The target is an IrrE N-terminal-like domain-containing protein, or possibly one domain of it. Its site combines a strand running from Trp22 to Ile27, a helix bearing His49, Glu50 and His53, and a loop from Pro57 to Thr60 that leads into Glu61 and Asp65.

Target sequence: MSRRKNKGAKVIWRKLGKERAWGQATIGENLIEIDPRLGAKRQLEVLCHEQGHLTFPEKTEAEIDRLGKDLANLLWAQNYRRVLISPNSKPPRIS

The starting design is an 86-residue minibinder: MDKLINKFKNVSPETKKAIKAIYKEFSEDQRKILEKHIEDFNSKSPDDVEIEASEKPGKSYVEIRQKSTGKSVRFYPNSGKIIYRH

The binder's fourth strand pairs with the target strand, while its third helix lies along the target loop. All structures and effects on binding here are computed predictions, presumably reasonable but not measured. Each variant is made from, and compared with, the best design so far, called the baseline.

## Variant 1: Lys44Gln/Ile82Val

Lys44Gln/Ile82Val is predicted to be harmless but brings no gain, so the baseline stays. In the third helix, Gln44 gives up the glancing contact Lys44 has with target Glu61 and Ala62. In the fourth strand, Val82 keeps the backbone hydrogen bonding and packing with target Ile27, although binder Tyr84 no longer rests against target Ala25.

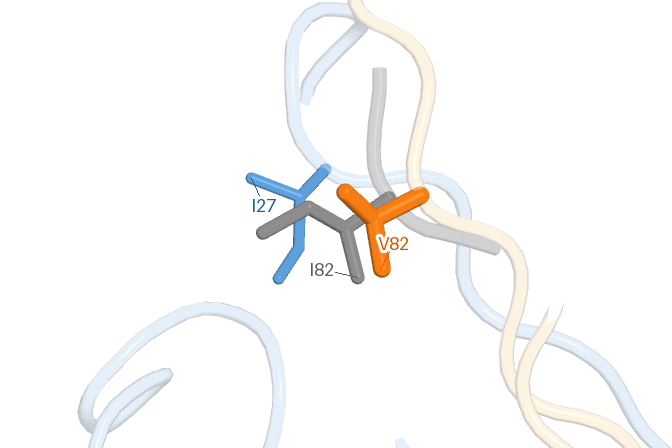
Ile82Val beside target Ile27, with the old side chain in gray, the new one in orange and the target in blue. Only one of the repeated predictions is pictured each time, with dashes for its possible hydrogen bonds; a bond that most other predictions lack is treated as absent in the text.

## Variant 2: Lys32Arg

Lys32Arg ranks better and becomes the baseline. Neither side chain at this third-helix position holds a consistent contact with the target in this comparison, so the contacts do not explain the gain.

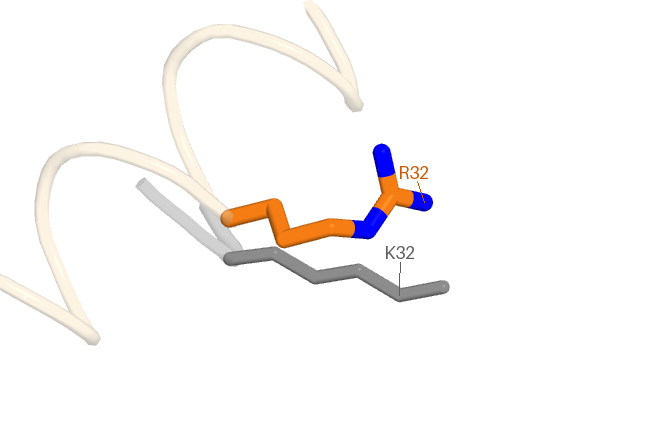
Lys32Arg, with no target residue near enough to be drawn.

## Variant 3: Lys81Gly

Lys81Gly scores below the baseline and is dropped. Lys81, in the fourth strand, lies against target Thr26 and Glu29 and forms a salt bridge with the latter. Glycine loses these contacts, and its flexibility may also loosen the strand.

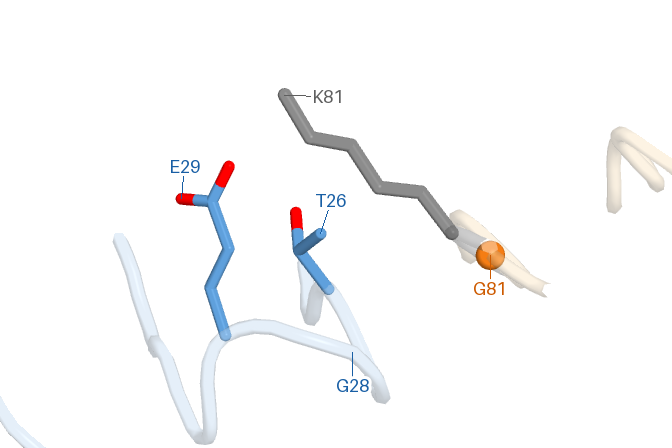
Lys81Gly with target Thr26, Gly28 and Glu29.

## Variant 4: Tyr84Gln

With Tyr84Gln, predicted binding is far weaker, and the edit is discarded. Tyr84 pairs its backbone with target Ala25, sets its ring against Ile27 and His53, and hydrogen-bonds to the backbone of Pro57. The variant cannot be placed on the target with confidence, so its contacts are unknown. Tyrosine probably acts as an anchor, joining the target's strand, helix and loop.

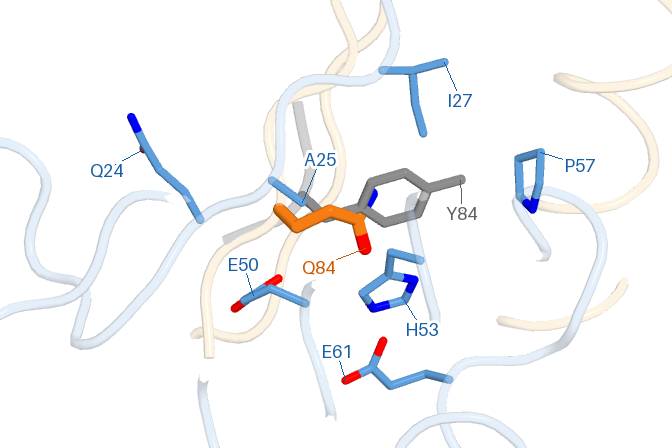
Tyr84Gln laid onto the baseline's pose, among target residues including Ala25, Ile27, His53 and Pro57.

## Variant 5: Ile33Arg

Ile33Arg ranks lower and is not kept. Ile33, in the third helix, sits against target Pro57 and Glu58, and arginine trades this packing for a salt bridge with Glu58. Binder Lys36 gains a hydrogen bond to the Glu58 backbone, but binder His37 and Tyr84 lose theirs to Pro57, and binder Asp29 comes close to the like-charged Glu58. The new ion pair apparently cannot make up for a poorer fit along the loop.

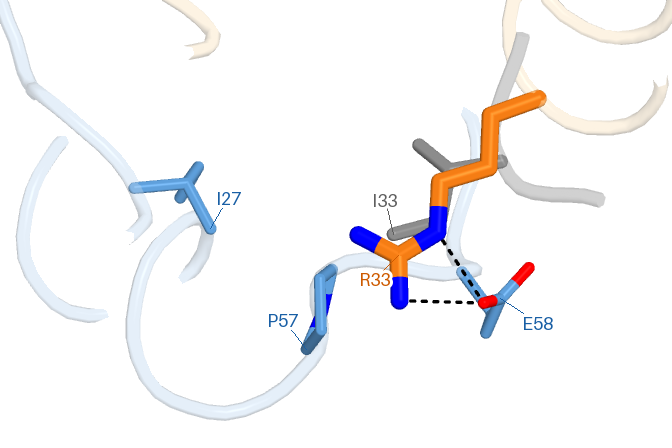
Ile33Arg with target Ile27, Pro57 and Glu58.

## Variant 6: His86Ser

His86Ser is predicted to be helpful and is carried forward. At the binder's C-terminus, histidine leans on target Val46 and His49 and hydrogen-bonds to Glu50. Serine preserves the backbone pairing with target Trp22 and Gly23 and hydrogen-bonds to both His49 and Glu50, while binder Tyr84 gains packing against target Pro57. A small polar side chain may let the strand settle more closely into the site.

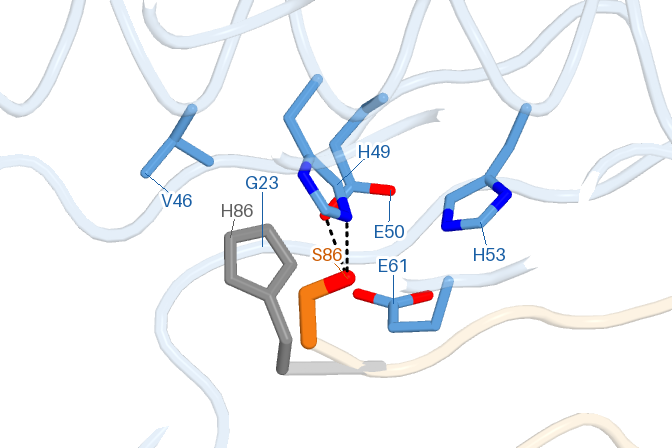
His86Ser among target residues including Gly23, Val46, His49 and Glu50.

## Variant 7: Lys36His

Lys36His ranks worse, leaving the baseline unchanged. Lys36, in the third helix, lies along target Glu58. Histidine keeps that contact and adds a hydrogen bond to the Glu58 backbone, but binder Tyr84 loses its packing with target Pro57. An added hydrogen bond evidently does not guarantee a better prediction.

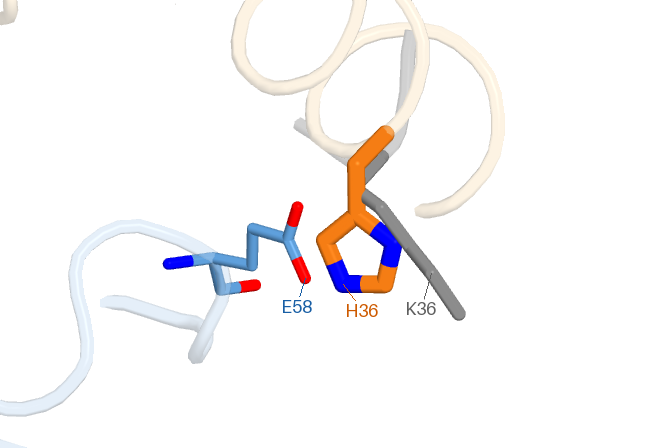
Lys36His beside target Glu58.

## Variant 8: Lys36Arg

Lys36Arg scores about level with the baseline and is not adopted. Arginine keeps the positive charge but only grazes target Glu58. Binder Tyr84 again loses its packing with target Pro57, which suggests that this loss alone does not account for the histidine result.

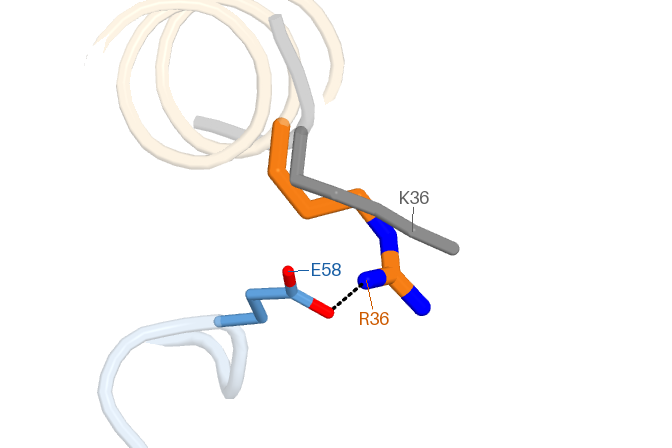
Lys36Arg beside target Glu58.

## Variant 9: Lys36Glu

Lys36Glu is predicted to be harmful and is set aside. Glutamate retains little of lysine's contact with target Glu58, and binder Ser86 loses its hydrogen bond to target His49. Repulsion between the two glutamates is a plausible cause.

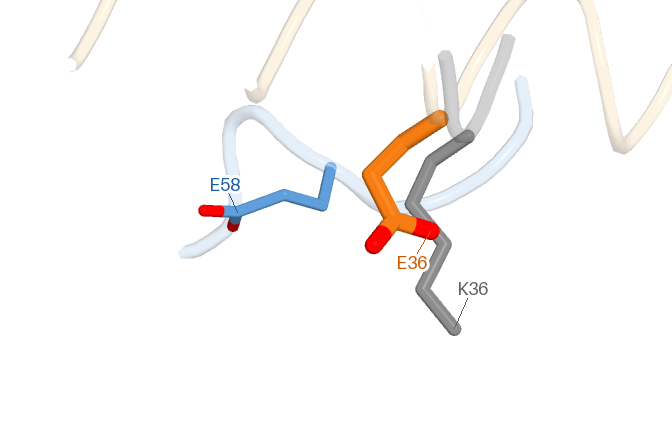
Lys36Glu beside target Glu58.

## Variant 10: Ser86Tyr

Predicted binding is weaker with Ser86Tyr, so serine stays. Tyrosine maintains the backbone pairing, presses against target Trp22, Val46 and His49, and hydrogen-bonds to Glu45. However, serine's hydrogen bonds to target His49 and Glu50 disappear, as does the packing of binder Tyr84 with target Pro57. Both histidine and tyrosine rank below serine, suggesting that a small polar group suits this spot better than a ring.

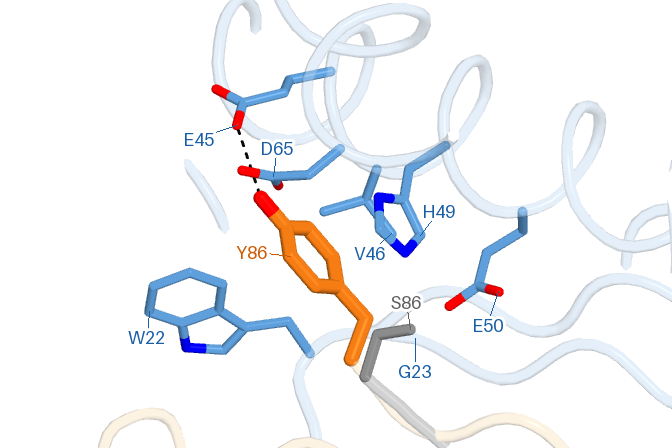
Ser86Tyr among target residues including Trp22, Glu45, Val46, His49 and Glu50.

## Variant 11: Arg32Met

Arg32Met ranks about the same, and the baseline keeps arginine. In the current baseline's model, Arg32 reaches target Glu58 and forms a salt bridge, whereas methionine makes no lasting contact. That bridge therefore seems to contribute little, and it is an unlikely explanation for the earlier gain over lysine.

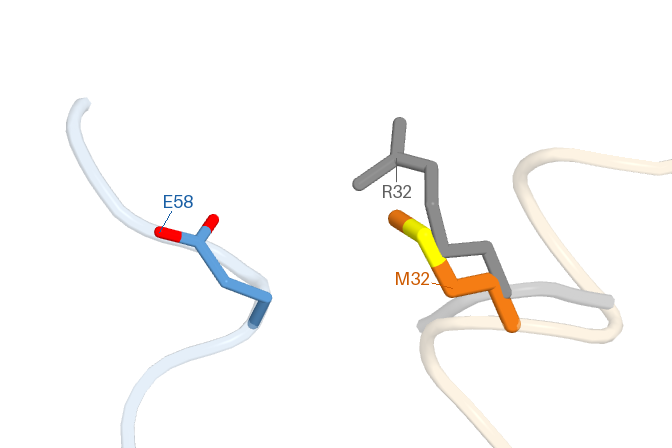
Arg32Met with target Glu58.

## Variant 12: His37Trp

His37Trp scores below the baseline and is dropped. His37, in the third helix, hydrogen-bonds to the backbone of target Pro57, while tryptophan merely brushes Glu61. Binder Tyr84 also loses its packing with Pro57, and binder Ser86 its hydrogen bond to target His49. The larger ring may disturb the seating of the binder's fourth strand.

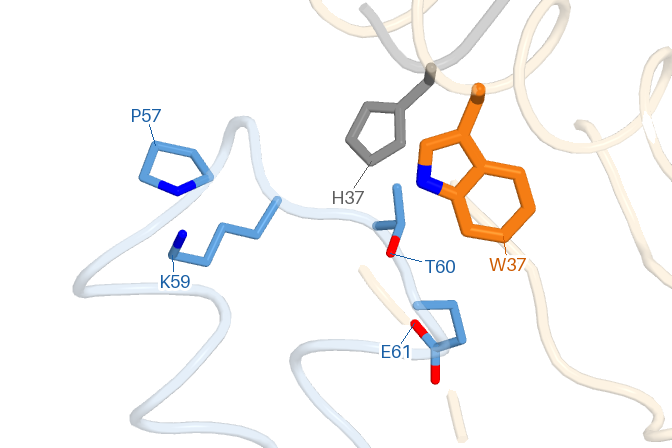
His37Trp with target Pro57, Lys59, Thr60 and Glu61.

## Variant 13: Asp40Tyr/Ile82Asn

Asp40Tyr/Ile82Asn ranks far lower and is discarded. Tyr40, in the third helix, meets target Thr60 as aspartate does, and Asn82 retains the backbone pairing and packing with target Ile27, so the contacts offer no clear cause. A polar amide against nonpolar Ile27 may be costly, and asparagine is generally a poor strand former, but neither edit is tested alone.

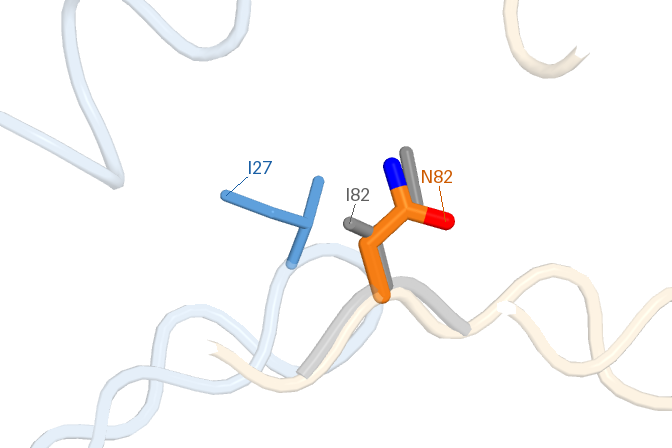
Ile82Asn beside target Ile27.

## Variant 14: Ile82Val

On its own, Ile82Val is predicted to be harmful, and isoleucine remains. Valine makes the same kinds of contact with target Ile27, though with less nonpolar surface. Because the edit appears harmless alongside Lys44Gln in the starting design, any cost of the shorter side chain seems to depend on the rest of the binder.

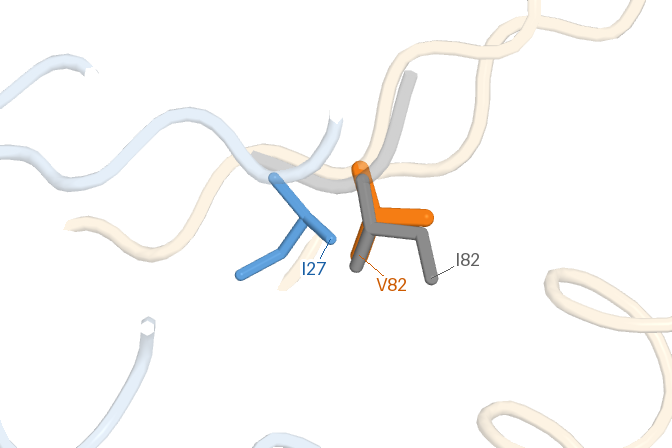
Ile82Val beside target Ile27.

## Variant 15: Asp29Leu/Lys36Met

Asp29Leu/Lys36Met scores above the baseline and replaces it. In the third helix, Leu29 reaches target Glu58, where aspartate has no stable contact, and Met36 extends lysine's contact with Glu58 to target Lys59 and Thr60. Binder His37 and Ser86 lose their hydrogen bonds to target Pro57 and His49, respectively, and binder Tyr84 loses its packing with Pro57. Broader nonpolar coverage of the loop and less negative charge near Glu58 may outweigh these losses, though the gain cannot be assigned to either edit.

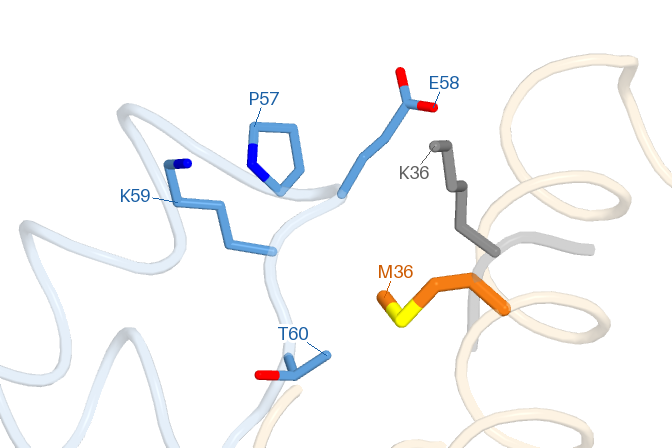
Lys36Met with target Pro57, Glu58, Lys59 and Thr60.

## Variant 16: Lys59Asp/Tyr84Phe

Lys59Asp/Tyr84Phe ranks worse and is not kept. Binder position 59 lies in a loop and has no persistent target contact as either residue. Phe84 retains the pairing with target Ala25 and the packing with Ile27 and His53, and it touches Pro57 but cannot hydrogen-bond to it. Binder His37 regains its bond to Pro57, while binder Leu29 loses contact with target Glu58. The missing hydroxyl is a plausible cause, but the charge reversal in the binder loop may also contribute.

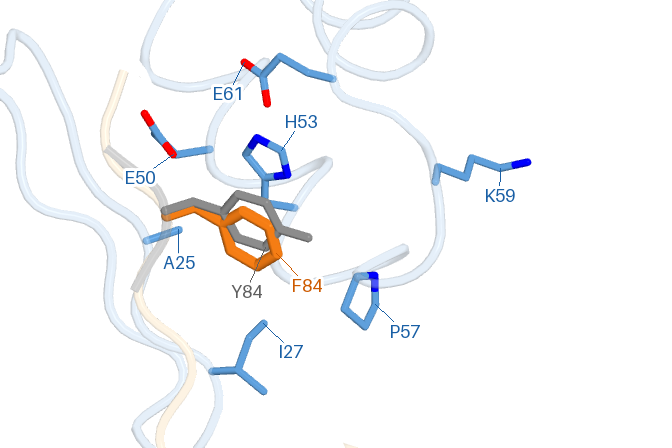
Tyr84Phe among target residues including Ala25, Ile27, His53 and Pro57.

## The resulting design

The best design overall is variant 15, which carries Asp29Leu/Lys32Arg/Lys36Met/His86Ser. It ranks far better than the starting design, and its interface is predicted with confidence.

Final sequence: MDKLINKFKNVSPETKKAIKAIYKEFSELQRRILEMHIEDFNSKSPDDVEIEASEKPGKSYVEIRQKSTGKSVRFYPNSGKIIYRS

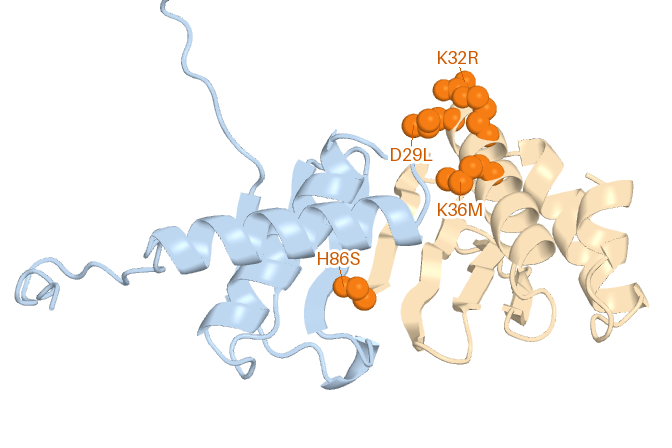
The whole final complex, with the target in pale blue, the binder in pale orange and the side chains that differ from the start as orange spheres.

## What the target wants from a binder

The predictions favor a binder strand that pairs through positions 82, 84 and 86 with target Ile27, Ala25, Gly23 and Trp22. Tyrosine is preferred at 84, with its ring against target Ile27 and His53 and its hydroxyl at the Pro57 backbone. Isoleucine suits 82, a small hydrogen-bonding side chain suits 86 near target Glu50, and lysine at 81 complements target Glu29. Binder Ile83 and Arg85 also contact the target strand, and binder Lys71 forms salt bridges with target Glu61 and Asp65, although no variant tests these positions.

Along the target loop, the predictions favor nonpolar helix side chains: isoleucine at 33, and leucine at 29 together with methionine at 36. Histidine is preferred to tryptophan at 37, while 32 accepts arginine or methionine. The choices predicted to be worth avoiding are glycine at 81, rings at 86, arginine at 33, glutamate or histidine at 36, probably a shorter or polar side chain at 82, and especially glutamine in place of Tyr84.